Q: The target is a bacterial Holliday junction resolvase, with this sequence: MVRAFTVPGEPKGKGRPRFNPMNPAAHPRTPEATLVYENLIGWEYRRQCKGGFPEKVPVRMQIKAYYTIPASASKKRKQMMANGEERPTKKPDIDNVVKVYADALNHLAYHDDSQVVSITCEKYYSEEPRVEVILSDTEEEL

The starting minibinder is: NEDEDDLELIKILLQFMKLEIEEAREEIEEAKNAGDEEEVEDIKDEAAETLTFYAKRVRETLRRMRRRRQ

Computed backbone of the complex, before any changes:
Amino acid sequence: MVRAFTVPGEPKGKGRPRFNPMNPAAHPRTPEATLVYENLIGWEYRRQCKGGFPEKVPVRMQIKAYYTIPASASKKRKQMMANGEERPTKKPDIDNVVKVYADALNHLAYHDDSQVVSITCEKYYSEEPRVEVILSDTEEEL
Amino acid sequence: NEDEDDLELIKILLQFMKLEIEEAREEIEEAKNAGDEEEVEDIKDEAAETLTFYAKRVRETLRRMRRRRQ
């Protein structure tokens, strides 16, 4: 089974939990922006995919994050960005993108994110910023 | 139903736009305090593109809902 969806817009990542300096014993909190972005991911998944993978089934996740090409870049640089010769080295970092997507799909695409046994994530530039996600339950490319 | 899904999307997009504005303001203030005027302009440009993108999506969603009511 293969499930694929796209989240339009600039890639976002899991924000670092914030400590309350007025109360250091307080639990760290996920930034509000991260929670709202997770809701957007879930909304796109529910719209573009039906159901999820059964409990205990190993799931593979492939993510391609397409970042905005800066308007200030030269024409030559923009072309190198669009054709994949120049890759983004700016935030959000790949690990934070993976984290927010894996967390957002918990209880939607899979019962528990411990089911995800393989993750790949690549950064690209594009004239159409977005995040493309492919989920599958097989190691074979079919 | 489709109207409820579209209303949920609009709510999410509006919340995201509000938070993007707040984040951009904070980043601009930090860049100004660091004396990095080029960074300030880059932040403004990126925020404007992001907000334009989500505002367009809100408008398209509202148009879709309006067409279903006719």

A: All structures and changes in binding described here are computed predictions, unconfirmed by measurement.

Q: Is a variant with I12F, E20K, E46R and F53M expected to keep, gain or lose binding? The binder's Ile12 rests on target Asn39, Leu40 and Trp43, Glu20 pairs with target Lys12, Glu46 grazes target Lys90, and Phe53 covers target Pro8 and Gly9.

A: Likely to lose a great deal. No reliable bound structure emerges. Putting a positive charge beside target Lys12 may hurt, but the swaps cannot be judged separately.

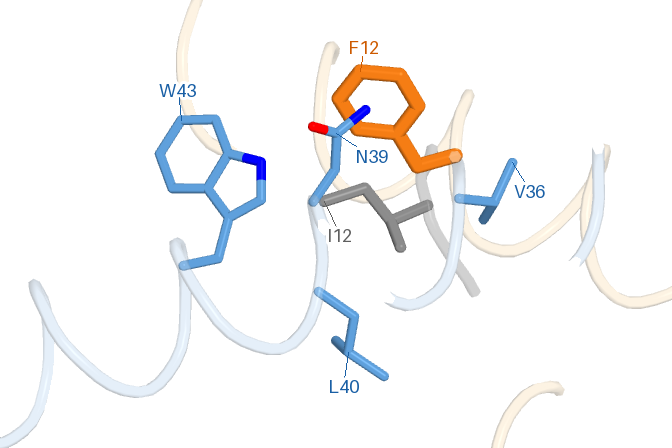
I12F is shown with target Val36, Asn39, Leu40 and Trp43, with the old side chain gray, the new one orange and target residues blue. In every panel, a dashed line is a polar contact in that particular model; some don't hold up in repeat predictions, and the text doesn't count them.

Q: Rate D5A, E8V, F16H and F53M together. Besides Phe53, these replace Asp5, with its backbone hydrogen bond to target Trp43; Glu8, which touches that ring and pairs with target Arg46; and Phe16, which lies against target Lys12, Val36 and Tyr37.

A: Very harmful, most likely, with no dependable placement on the target. Polar histidine may suit the surface around Val36 poorly, though any of the swaps could contribute.

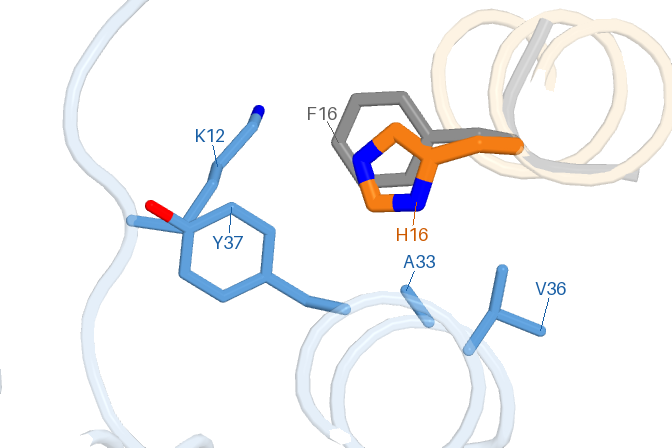
F16H is shown with target Lys12, Ala33, Val36 and Tyr37.

Q: Does E8F alone do anything to binding? It replaces the glutamate beside target Trp43 and Arg46.

A: Yes, it is predicted to weaken it sharply. The binder's position becomes uncertain, leaving no contacts to interpret. A bulky ring may fit badly here.

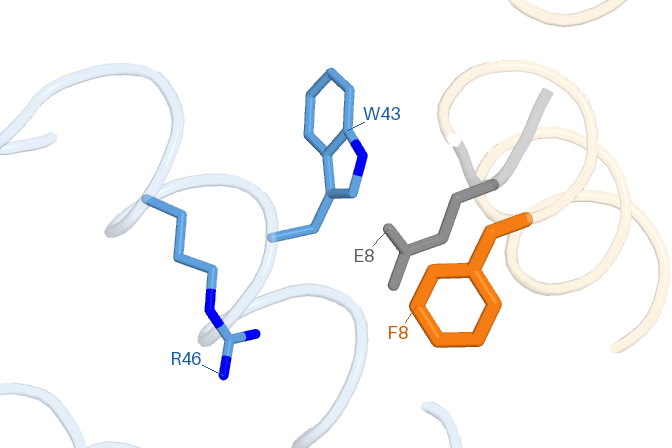
E8F is shown with target Trp43 and Arg46.

Q: What is expected of R57K? Arg57, on the binder's second helix, touches target Pro8 and forms a salt bridge with target Glu44.

A: A large loss of predicted binding, again without a trustworthy complex. Lysine keeps the positive charge, so charge alone does not explain the result.

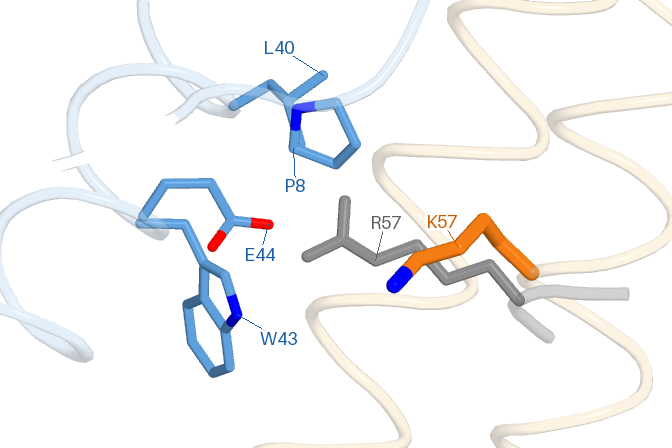
R57K is shown with target Pro8, Leu40, Trp43 and Glu44.

Q: How would you rate D5M, at the aspartate with the backbone hydrogen bond to target Trp43?

A: Beneficial, most likely. Met5 keeps that bond and also lies against target Trp43, Arg46 and Arg47. Its long, nonpolar side chain probably covers the ring and the arginine stems better than a short acid can. This variant becomes the parent sequence.

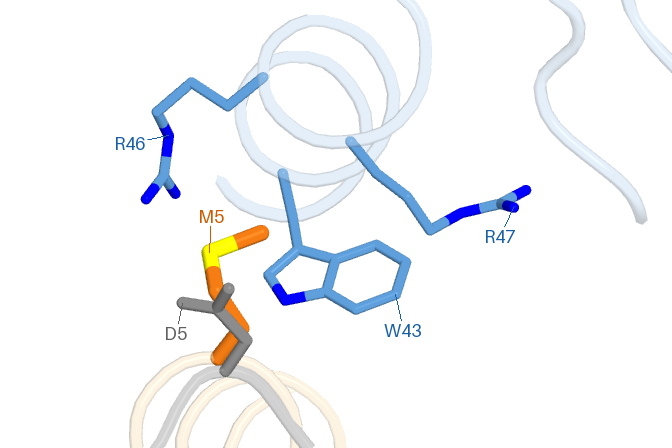
D5M is shown with target Trp43, Arg46 and Arg47.

Q: Does F16L affect binding? In this parent sequence, Phe16 contacts target Val36 and Tyr37.

A: Yes, it is predicted to strengthen it. Leu16 retains those neighbors and reaches target Leu40, suggesting that a branched side chain fits this hydrophobic patch better than a flat ring. The swap is carried forward.

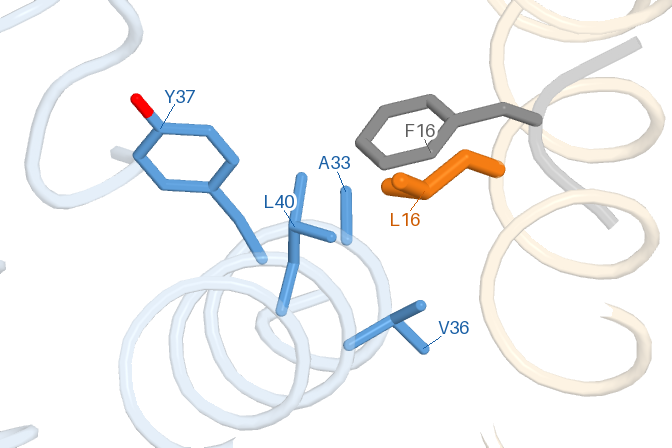
F16L is shown with target Ala33, Val36, Tyr37 and Leu40.

Q: Should L19M, E20Y, E27Y and R57V together keep, gain or lose binding? Leu19 sits on target Glu32, Ala33 and Val36, while Glu27 has no stable partner. Glu20 pairs with target Lys12, and Arg57 with target Glu44, near the like charge of target Arg47.

A: Likely to lose heavily, and no credible bound arrangement is found. The swaps remove salt bridges and add bulky rings at once, so the cause is unresolved.

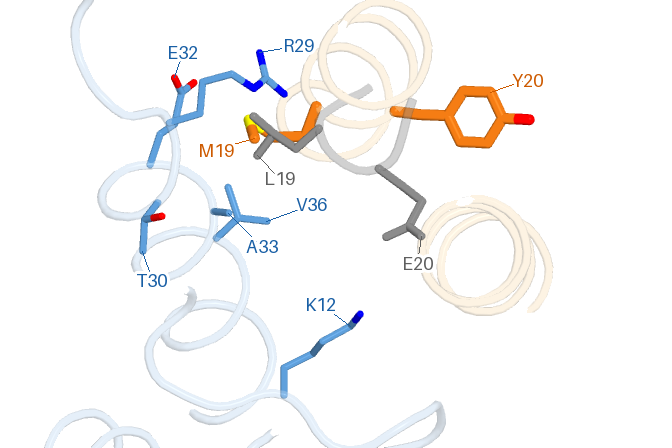
L19M and E20Y are shown with target Lys12, Arg29, Thr30, Glu32, Ala33 and Val36.

Q: Rate L19A, E20L, E22R and T50D. Leu19 and Glu20 have the contacts just described, while Glu22 and Thr50 make no lasting ones.

A: Beneficial, most likely. Ala19 stays on target Glu32 and Ala33, and Arg22 forms a salt bridge with Glu32. Asp50 takes over the pairing with target Lys12, while Leu20 and Tyr54 nestle against that lysine. Binder Glu26 also pairs with target Arg18, although Leu16 slips off target Leu40.

Giving Lys12 both an acid for its tip and nonpolar cover for its stem may help, but this variant cannot apportion credit. All four swaps join the parent sequence.

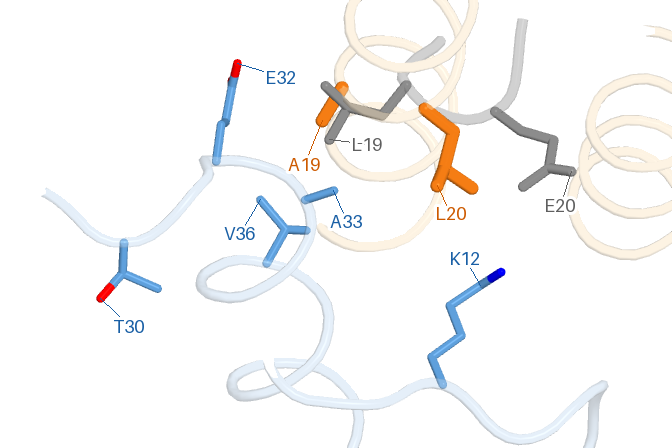
L19A and E20L are shown with target Lys12, Thr30, Glu32, Ala33 and Val36.

Q: Does reversing one of them, with A19L, do anything? Ala19 touches target Glu32 and Ala33.

A: Yes, it weakens predicted binding. Leu19 regains target Val36, but Leu20 and Tyr54 lose target Lys12. The larger side chain may prop the binder away from the target, so an added local contact costs others nearby. Alanine stays.

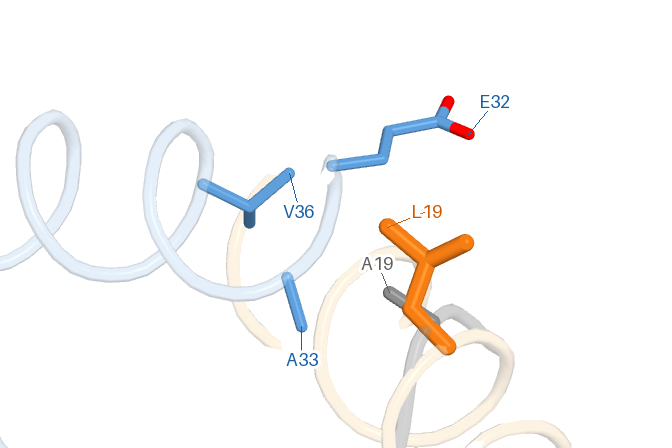
A19L is shown with target Glu32, Ala33 and Val36.

Q: What is the expectation for E8Q, I12Y, F53W and Y54L? Glu8 contacts target Trp43 and Arg46; Ile12, target Asn39, Leu40 and Trp43; Phe53, target Pro8 and Gly9; and Tyr54, target Lys12.

A: Likely a severe loss of binding. Gln8 only brushes Trp43, Tyr12 misses Leu40, Leu54 lets go of the target, and Met5 loses its hydrogen bond. Trp53 moves to target Pro129 and hydrogen-bonds to target Thr68. Binder Leu16 and Leu20 now meet target Ala33, and Glu23 bonds to the backbone of target Glu32. The larger rings may push the binder into a poorer position, though no swap is isolated.

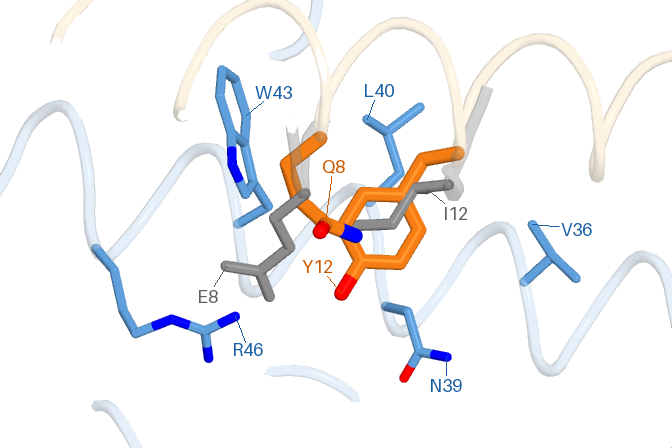
I12Y and E8Q are shown with target Val36, Asn39, Leu40, Trp43 and Arg46.

Q: How do you rate E8D, which shortens the acid contacting target Trp43 and Arg46?

A: Neutral, most likely. Asp8 loses the salt bridge and hardly reaches Trp43, suggesting that this parent sequence depends little on either contact. Glu8 is retained.

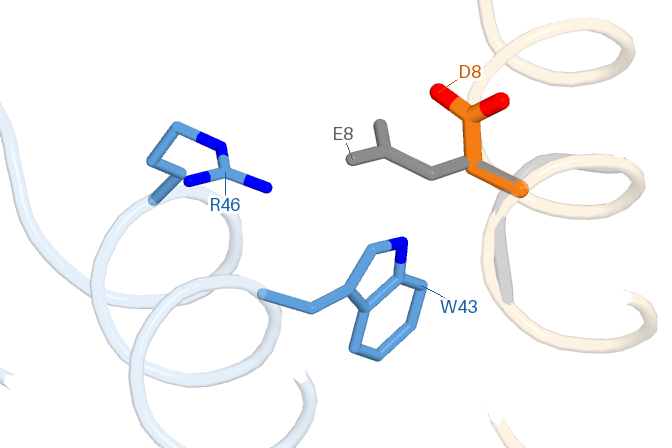
E8D is shown with target Trp43 and Arg46.

Q: Does E8V, which removes the charge at that same site, change binding?

A: Not really, it is predicted to be neutral, and is not adopted. Val8 rests on target Trp43 without a salt bridge. The earlier trouble with phenylalanine may therefore reflect bulk more than lost charge, although that variant had a different parent sequence.

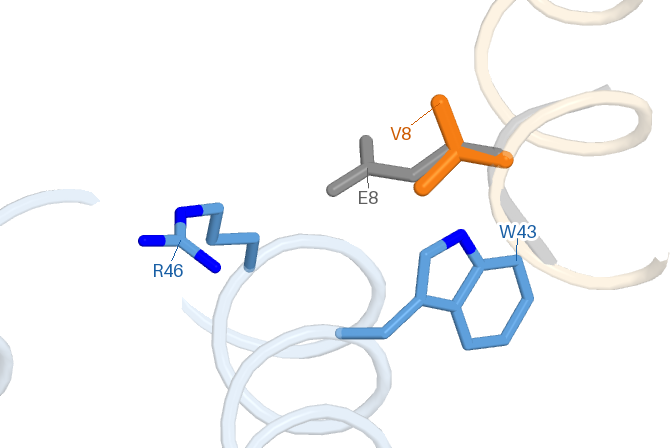
E8V is shown with target Trp43 and Arg46.

Q: Is Q15E expected to keep, gain or lose binding? Gln15 leans on target Val36.

A: Likely to keep it. Glu15 makes the same contact, probably through the carbon stem that both residues share. The parent sequence is unchanged.

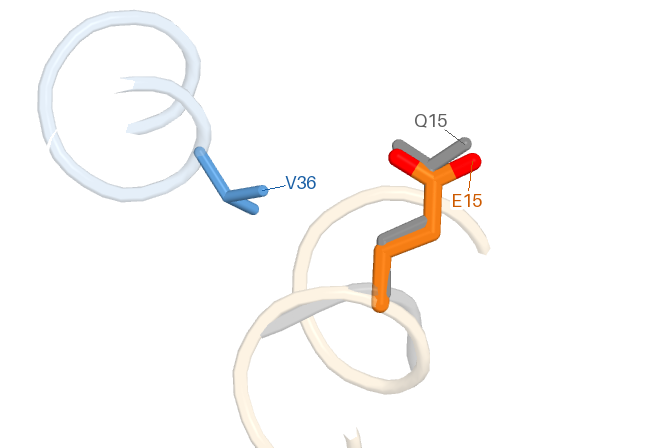
Q15E is shown with target Val36.

Q: Rate E23L, A47L, R57M and M65I. Glu23 skims target Ala33, and binder Ala47 and Met65 have no consistent contact. Arg57 touches target Pro8 and pairs with target Glu44, close to target Arg47.

A: Neutral, most likely, so none is kept. Leu23 only grazes target Arg18 and Ala33, Leu47 and Ile65 remain unengaged, and binder Glu30 pairs with target Arg16. Met57 keeps Pro8 but gives up the salt bridge. Relief from repulsion by Arg47, or the new pairing elsewhere, may offset that loss.

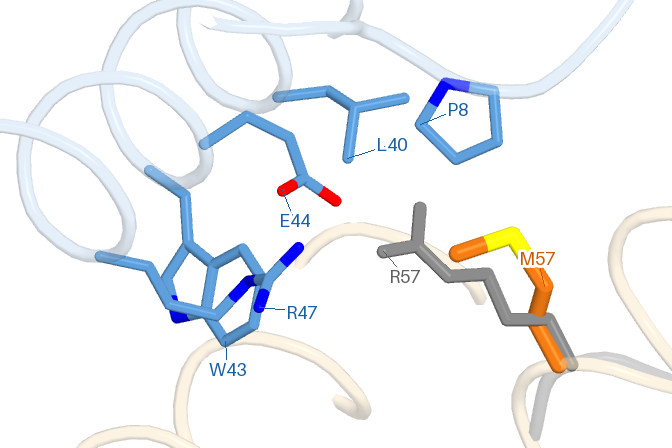
R57M is shown with target Pro8, Leu40, Trp43, Glu44 and Arg47.

Q: Does E60A matter for binding? Glu60 has no regular partner on the target.

A: Not really, according to the prediction. Ala60 has none either, which probably explains the lack of effect. Glu60 stays.

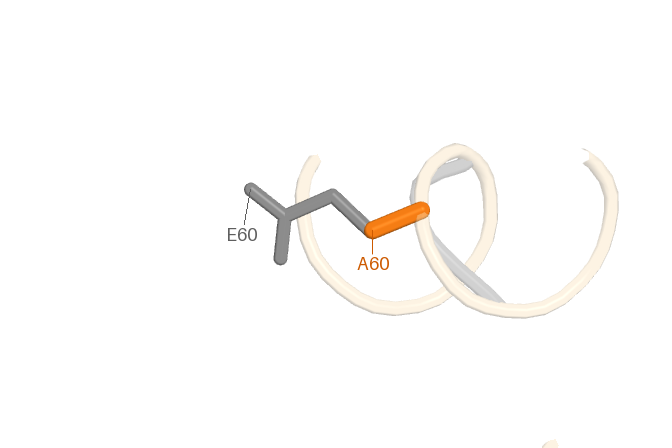
E60A is shown, with no target residue near enough to draw.

Q: What is expected of N1S? Asn1, at the binder's tip, makes no persistent target contact.

A: Binding is likely to hold steady. Ser1 is similarly polar and also stays off the interface. The swap is not carried forward.

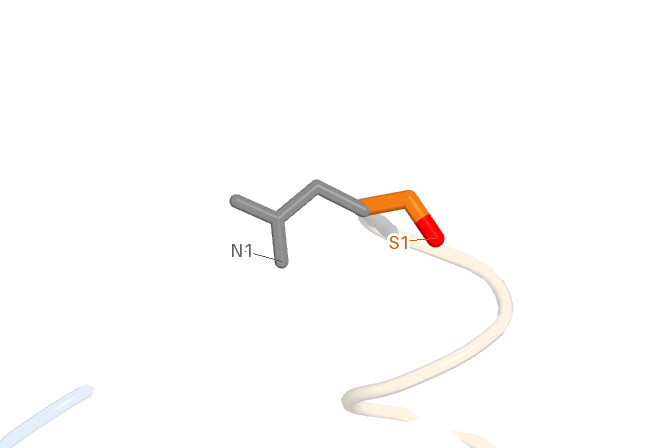
N1S is shown, with no target residue within drawing range.

Q: Rate L9M, Q15N, A19D and E30Q. Leu9 touches target Trp43, Gln15 target Val36, and Ala19 target Glu32 and Ala33, while Glu30 just reaches target Arg18.

A: Very harmful, most likely. Met9 adds target Leu40 and Asn15 keeps Val36, but Asp19 holds only Ala33 and Gln30 disengages. Leu20 and Tyr54 lose target Lys12, and Met5 loses target Arg47. Leu16 regaining Leu40 and binder Glu46 pairing with target Lys90 do not compensate. An acid beside target Glu32 is a plausible cause, though it is not tested alone.

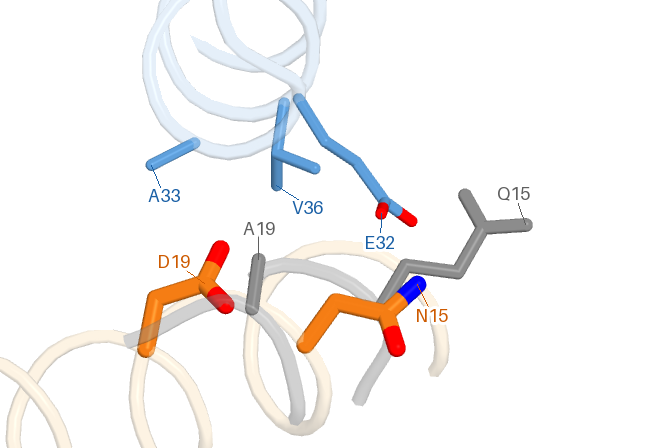
A19D and Q15N are shown with target Glu32, Ala33 and Val36.

Q: Which design is best overall?

A: The one carrying D5M, F16L, L19A, E20L, E22R and T50D. It is predicted to bind far better than the start, with a confidently modelled interface. Its sequence is: NEDEMDLELIKILLQLMKALIREAREEIEEAKNAGDEEEVEDIKDEAAEDLTFYAKRVRETLRRMRRRRQ

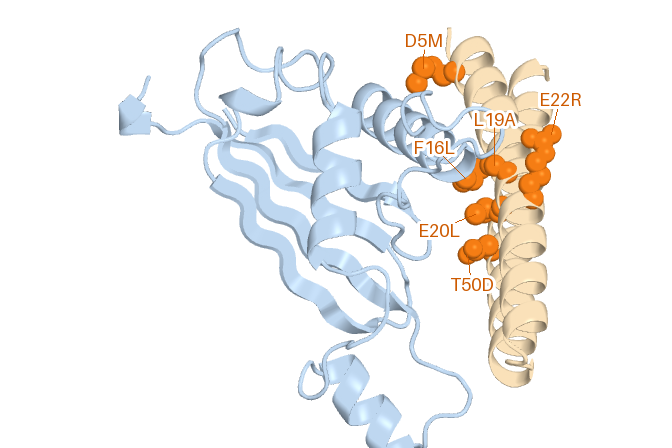
The final complex shows the target in pale blue and the binder in pale orange, with side chains that differ from the start as orange spheres.

Q: What does this target want from a binder?

A: The predictions favor a mostly nonpolar helical face along the target helix from Glu32 to Arg47. Binder Met5, Leu9 and Ile12 gather around target Trp43, Ile12 and Leu13 cover target Leu40, and Leu16 fits against target Val36 and Tyr37. Single swaps support methionine at 5, leucine at 16 and a small residue at 19.

Around that face, the favored design pairs Arg22 with target Glu32, Glu26 with target Arg18, and Asp50 with target Lys12, which Leu20 and Tyr54 flank. Phe53 and Arg57 cover target Pro8, with Arg57 also reaching target Glu44. Support for most of these comes only from combined swaps or modelled contacts.

Position 8 tolerates a small acid or valine, position 15 tolerates glutamate, and positions 1 and 60 seem to matter little. The predictions argue against phenylalanine at 8, lysine at 57 and leucine at 19, and less certainly against large rings at 12 or an acid at 19.